# Exploring a minibinder for a CGNR zinc finger protein

The starting design was a 63-residue minibinder that laid two helices against its target, a CGNR zinc finger domain-containing protein from Kordiimonas sp. All structures and outcomes here are a model's predictions, plausible but not checked by experiment.

Target sequence: MTRRKFETCSGAPCLDLVDTVADRSGCATELLAGAADLDKWFGVVFGDLGLDVLSSSADLQAATELREAIYCGASARLKGEVPAADDTAIINRFAQLPQPVPQLVEGKVVYTAISVVQSFFSLLATDAIRCLSHNNMARLRSCPECRMIFFDNSRPGRRVWCSSAKGCGNRAKVRRHRARKAE

Starting binder: NPPPPKVTQADIDAFLEFWNRAMEEANEEAEASGDEAAKKRARMLQLLLLMIFRQMQDQAQQQ

The predicted pose of the binder on its target:
Amino acid sequence: MTRRKFETCSGAPCLDLVDTVADRSGCATELLAGAADLDKWFGVVFGDLGLDVLSSSADLQAATELREAIYCGASARLKGEVPAADDTAIINRFAQLPQPVPQLVEGKVVYTAISVVQSFFSLLATDAIRCLSHNNMARLRSCPECRMIFFDNSRPGRRVWCSSAKGCGNRAKVRRHRARKAE
Amino acid sequence: NPPPPKVTQADIDAFLEFWNRAMEEANEEAEASGDEAAKKRARMLQLLLLMIFRQMQDQAQQQ
């Protein structure tokens, strides 16, 4: 079975979650069709923590609720507004969930979680609080080509395009070149 | 005279600034090298900073 690839180049895990709906400005395609898709996505974003995950249908619903609150909050920030109170309340509620804690196991530091899925939701919501804060207003941006919301981690905070992997900068450059030739 | 909070808003603001500088450096290293190990270090750094940030927020809100 061929599956559409997750977009994970937004610069922030919470915005990578937003990108599990592809092409939001157009046909808007849901990439998280089932809990197994959510587990795959968690593996891409959080796999380095070494926590095994098995999501339920309820977890998928919760992921969608959090995702859309983050999307709406980020959209408000891009307009120079504060996120709506309802969206903020959803994000803050998920941020209160327990996160992974370090443990000493056979002389090694490993991370454990009471609930792996809830820990991942907490990490995502915490990341959203960071990304949507007034402190980071200038780093939250929208790609001019594809309109993807991204967090600018570059020096001096001047990233214009969502990612080089999507080719948005190159496509815009090629388009401008062709337009100049057609003049 | 109540004791001062353990984590202040100024501490949170300073941590967010540190976070941004740390991620700029990690991103720069990963881009310059193209090295998968550098990319993994950047991802792990971000996850660890998230967990620290949550703990700071919890301490600030207990006041």

The binder's first helix made mostly polar contacts. Its Asp13 and Asn20 hydrogen-bonded to the target's Asn135 and Asn136, while Glu24 and Glu28 formed salt bridges with the target's Arg139 and Arg155.

The second helix was more hydrophobic. Its Leu47, Leu48 and Met51 covered a target patch made of Phe46, Leu49, Pro100 and Tyr111, while Leu50 and Phe53 rested on the target helix around Thr126. The binder's Arg54 hydrogen-bonded to the target's Ser122 and the backbone of Ala95, Gln96 and Leu97.

Each round made a change to the binder's parent sequence, meaning the best design up to that point.

## Round 1: Gln61→Arg

Gln61, near the end of the binder's second helix, had no stable contact with the target. Changing it to arginine left predicted binding essentially unchanged. The longer side chain only grazed the target's Gln96, probably too lightly to matter, and the change was not kept.

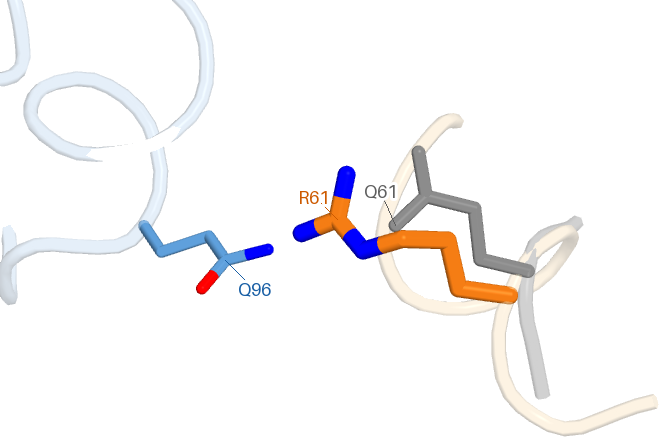
Gln61→Arg near Gln96, with the old side chain in gray, the new one in orange and the target in blue. Here and below, any dashes link polar atoms that lie close in one sampled model; the text counts only contacts that most of the models share.

## Round 2: Gln46→Glu

Gln46, in the second helix, lay against the target's Pro13. By the model, the glutamate version was about as likely to bind, so the parent stayed. Glutamate has nearly the same shape and preserved the proline contact. It also brought a negative charge close to the target's Asp127, with no evident penalty.

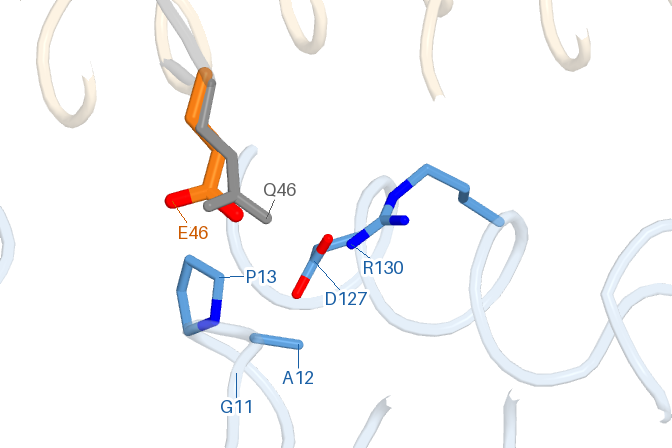
Gln46→Glu with the target's Pro13, Asp127 and Arg130.

## Round 3: Leu47→Ala

The binder's Leu47 touched the target's hydrophobic Phe46 and Leu49. Trimming it to alanine made little difference to predicted binding, and leucine was retained.

Alanine reached only Leu49, and the binder's Leu16 lost contact with the target's Arg130. However, the binder's Met44 met Leu49, and its Asn20 and Gln46 gained hydrogen bonds to the target's Arg130 and Asp127. These gains may have offset the losses.

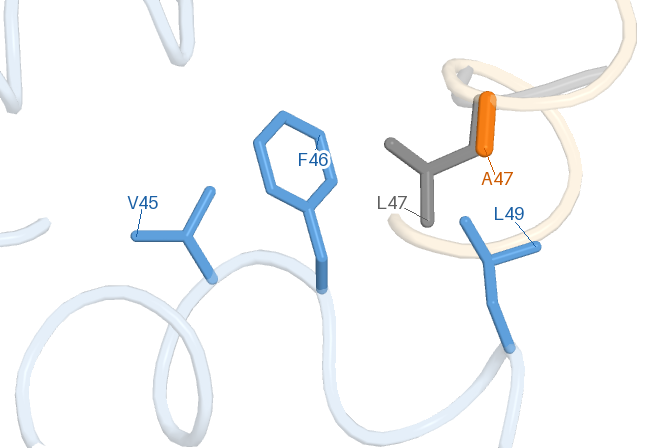
Leu47→Ala beside the target's Val45, Phe46 and Leu49.

## Round 4: Leu48→Glu

Next along the helix, Leu48 leaned on the target's Tyr111. Glutamate here was predicted to improve binding, and this design became the parent sequence.

The new side chain only brushed Tyr111, while on the other helix the binder's Asn20 gained a hydrogen bond to the target's Arg130. The local contacts did not explain the improvement. One possibility is that this position is exposed enough to water to suit a charged side chain better than a greasy one.

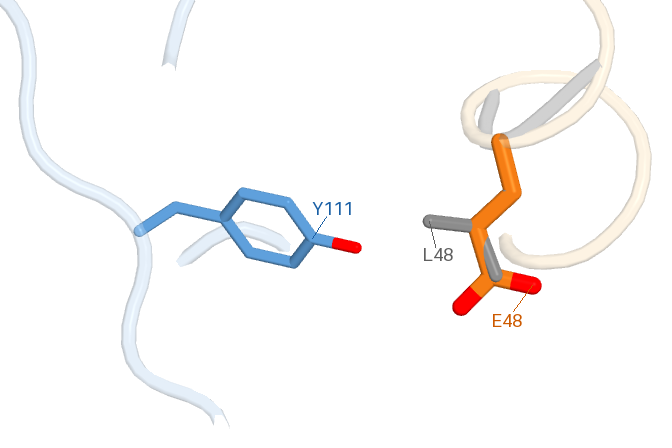
Leu48→Glu next to the target's Tyr111.

## Round 5: Lys40→Arg

Lys40, early in the second helix, sat against the target's Asp48. With arginine in its place, predicted binding held about level. Arginine made the same contact and carried the same positive charge, so the acidic partner presumably saw little difference. Lysine stayed.

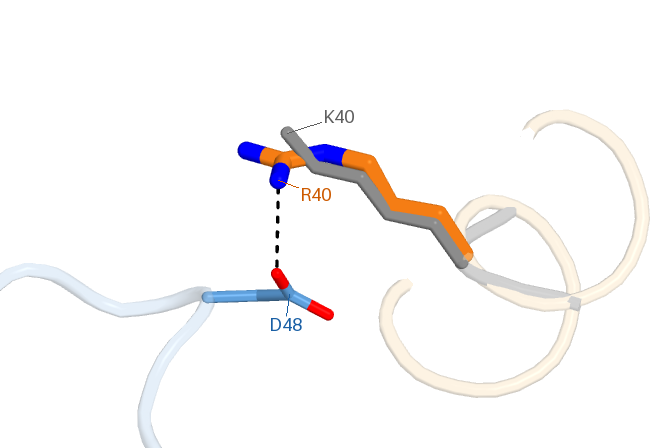
Lys40→Arg alongside the target's Asp48.

## Round 6: Leu50→Tyr

The binder's Leu50 nestled against Thr126 and Asp127 on a target helix. Replacing it with tyrosine sharply reduced predicted binding, and the change was discarded.

Locally, tyrosine did more than leucine: it also reached the target's Pro13 and Leu123 and hydrogen-bonded to Asp127. But the binder's first helix lost Asn20's hydrogen bond to the target's Arg130 and Asn27's contact with its Asn153. The large, rigid ring may have shifted how the whole binder sat. Extra contacts at one residue need not make a better interface.

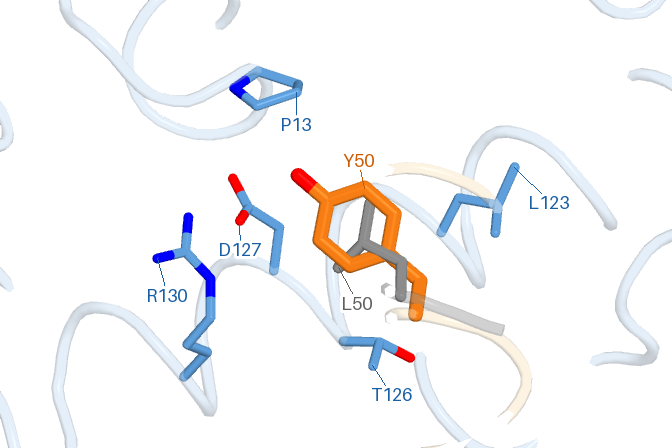
Leu50→Tyr among the target's Pro13, Leu123, Thr126 and Asp127.

## Round 7: Asn27→Gln

In the first helix, Asn27 touched Asn153 in a target loop. Lengthening it to glutamine had no clear effect on predicted binding, and the parent was kept. Glutamine offered the same amide group and met the same partner, suggesting that this spot could accommodate either length.

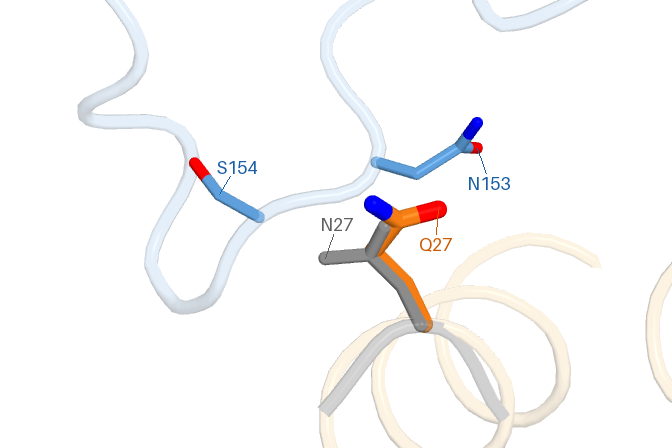
Asn27→Gln by the target's Asn153 and Ser154.

## Round 8: Glu28→Phe

In the current parent, the binder's Glu28 made only glancing contact with the target's Arg155. The model rated a phenylalanine version about equally likely to bind, and it was not adopted.

The ring settled against Arg155, a common pairing for aromatic side chains, and the binder's Glu25 formed a salt bridge with that arginine. The flexible target residue seemed able to use different partners without much net gain.

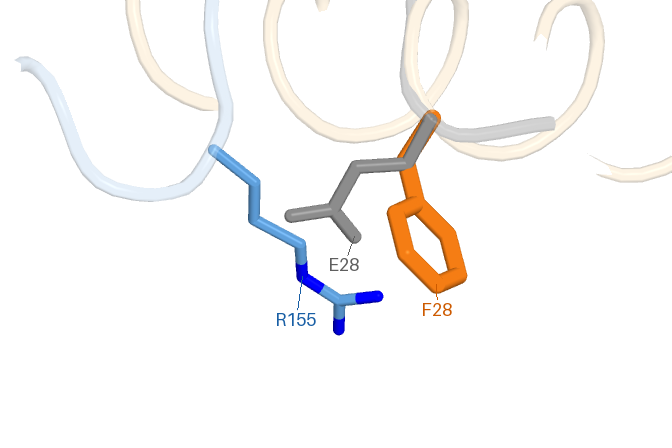
Glu28→Phe near the target's Arg155.

## Round 9: Trp19→Phe

Trp19, in the first helix, lay against the target's Arg130. Predicted binding improved with phenylalanine, and the change joined Glu48 in the parent sequence.

The smaller ring kept the Arg130 contact, while other contacts rearranged. The binder's Met44 reached the target's Tyr111, its Glu48 hydrogen-bonded to that tyrosine, and its Gln46 hydrogen-bonded to the backbone of the target's Gly11. Meanwhile, the binder's Asn20 lost its hydrogen bond to Arg130, and its Arg43 lost a salt bridge to the target's Asp48. Less bulk at position 19 may have let the second helix settle more favorably.

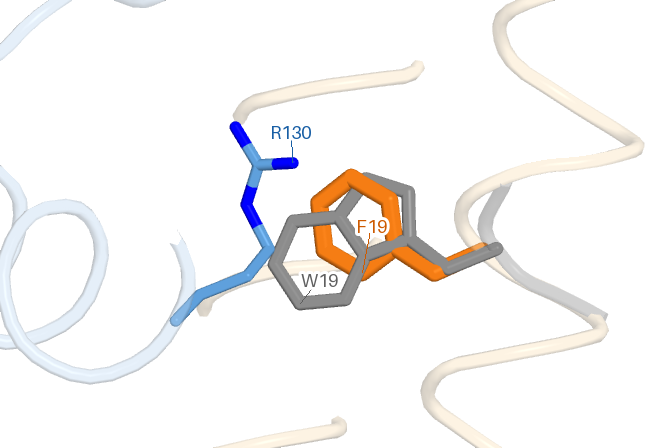
Trp19→Phe beside the target's Arg130.

## Round 10: Glu28→Ala

In the new parent, the binder's Glu28 formed a salt bridge with the target's Arg155. Cutting it back to alanine nevertheless left predicted binding about the same, and glutamate remained.

Alanine made no lasting target contact. Together with the phenylalanine result, this suggested that position 28 contributed little, perhaps because water competes well with surface salt bridges.

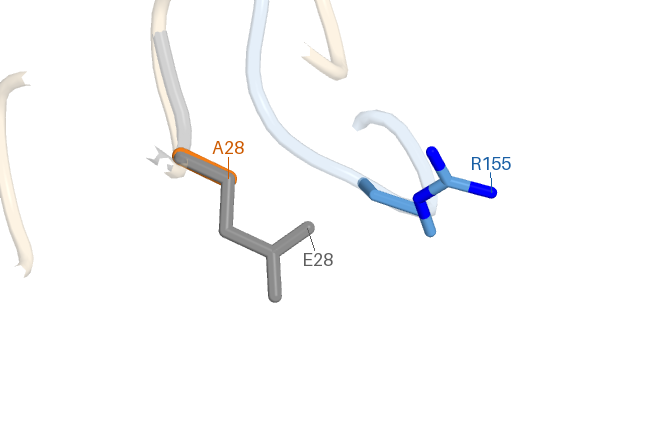
Glu28→Ala with the target's Arg155.

## Round 11: Asn20→Ala

The binder's Asn20 hydrogen-bonded to the target's Asn136 and touched its Arg139. Alanine was predicted neither to improve nor to impair binding appreciably, so it was set aside.

It kept the Arg139 contact but could not make the side-chain hydrogen bond. The binder's Glu24 also came to lie against Arg139, while its Glu28 lost the salt bridge to the target's Arg155. The bond to Asn136 appeared dispensable.

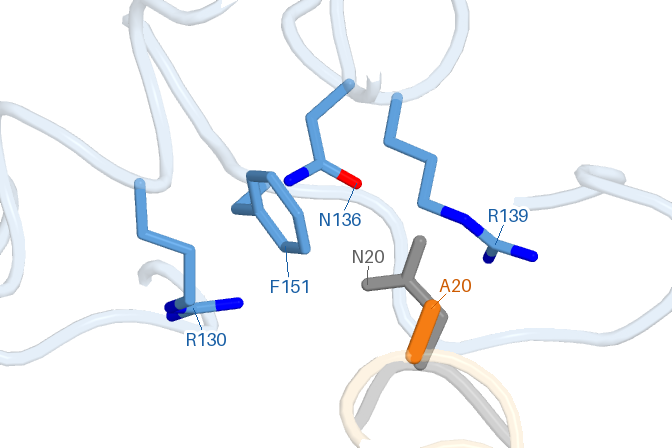
Asn20→Ala near the target's Asn136 and Arg139.

## Round 12: Gln57→Ala

Late in the second helix, Gln57 skimmed the target's Thr126 and Ile129. Predicted binding was practically unchanged with alanine, and the parent carried on. The short side chain lost those contacts, which had probably been too faint to contribute much.

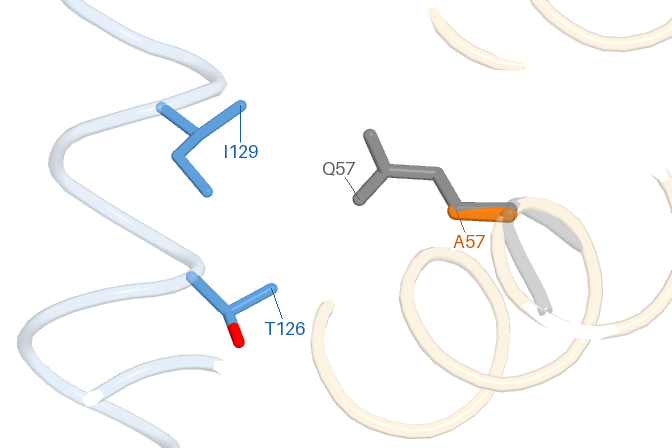
Gln57→Ala by the target's Thr126 and Ile129.

## Round 13: Glu25→Ile

Glu25, in the first helix, was only loosely in touch with the target's Arg155. An isoleucine there left the design about as likely to bind, by the model, and was not kept. It found no consistent target partner, so its hydrophobic surface apparently had nothing on the target to cover.

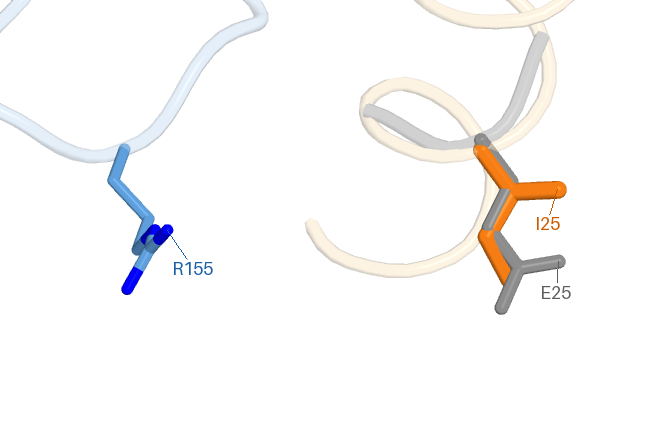
Glu25→Ile near the target's Arg155.

## Round 14: Asn20→Gln

The binder's Asn20, still bonded to the target's Asn136 and touching Arg139, was this time changed to glutamine. Predicted binding again hardly moved, and asparagine stayed.

The longer amide hydrogen-bonded to the target's Asn153 instead and touched Arg139 and Phe151, while the binder's Arg54 lost its packing against the target's Gln96. Since alanine had fared similarly, neither hydrogen bond from position 20 seemed decisive.

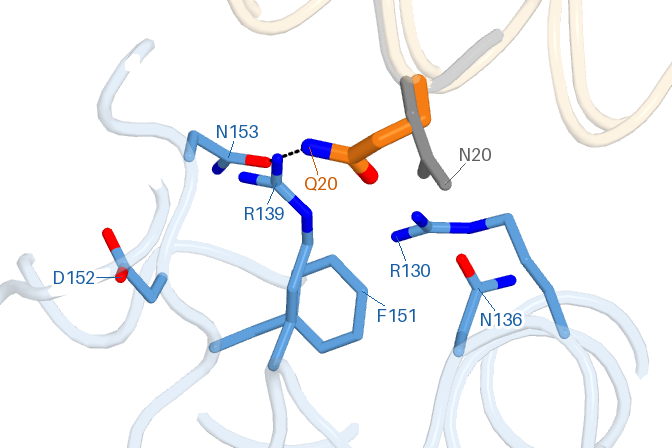
Asn20→Gln among the target's Asn136, Arg139, Phe151 and Asn153.

## Round 15: Met44→Gln

Met44, in the second helix, rested on the target's Asp48, Leu49 and Tyr111. Swapping it for glutamine produced no real shift in predicted binding, and methionine was retained. The polar side chain only brushed those residues, suggesting that close packing here was not essential.

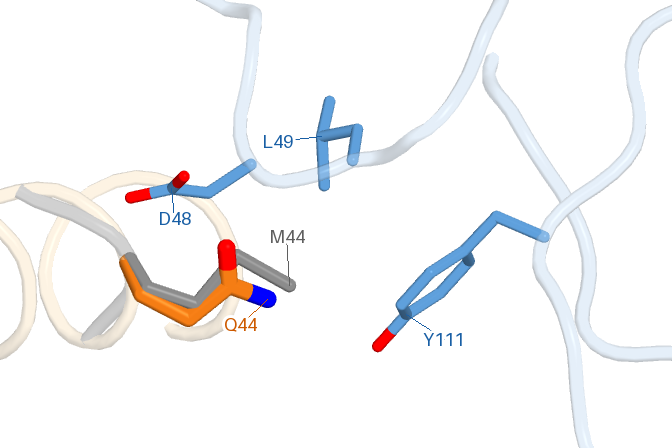
Met44→Gln beside the target's Asp48, Leu49 and Tyr111.

## The resulting design

The best design came from round 9 and carried Trp19→Phe + Leu48→Glu. Its predicted binding was greatly improved over the start, and the model was confident in its interface.

Final binder: NPPPPKVTQADIDAFLEFFNRAMEEANEEAEASGDEAAKKRARMLQLELLMIFRQMQDQAQQQ

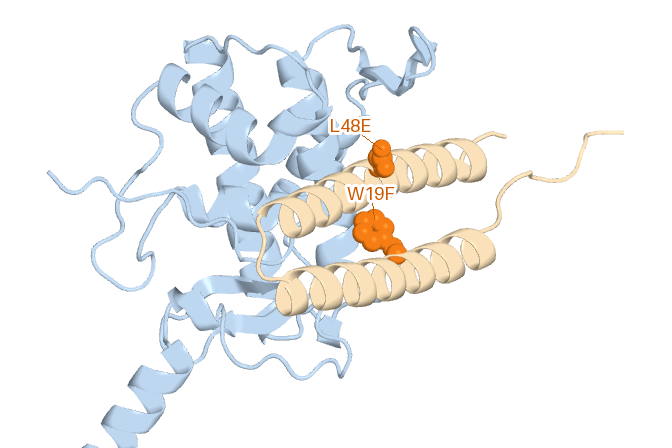
The final complex, with the target in pale blue, the binder in pale orange and the changed side chains as orange spheres.

## What this target wants from a binder

The predictions favored a hydrophobic second helix with well-placed polar groups. The binder's Met51 covered the target's Leu49, Pro100, Tyr111 and Leu123, and its Phe53 lay on the target's Thr126, Ile129 and Arg130. The binder's Arg54 supplied hydrogen bonds to the target's Ser122 and the backbone from Ala95 to Leu97. On the first helix, Asp13, Leu16 and Glu24 engaged the target's Asn135, Arg130 and Arg139. None of these binder positions was varied, so their importance is inferred from contacts alone.

The clearest predicted preferences were at binder positions 19, 48 and 50. The model favored phenylalanine over tryptophan at 19, against the target's Arg130, and glutamate over leucine at 48, beside its Tyr111. At 50, facing the target's Thr126 and Asp127, it strongly favored leucine over tyrosine, making a bulky ring there the main thing to avoid.

Binder positions 20, 25, 27, 28, 40, 44, 46, 47, 57 and 61 tolerated the single changes tried, without a clear predicted gain. Overall, the predictions favored side chains that fit their sites over those that simply added contacts.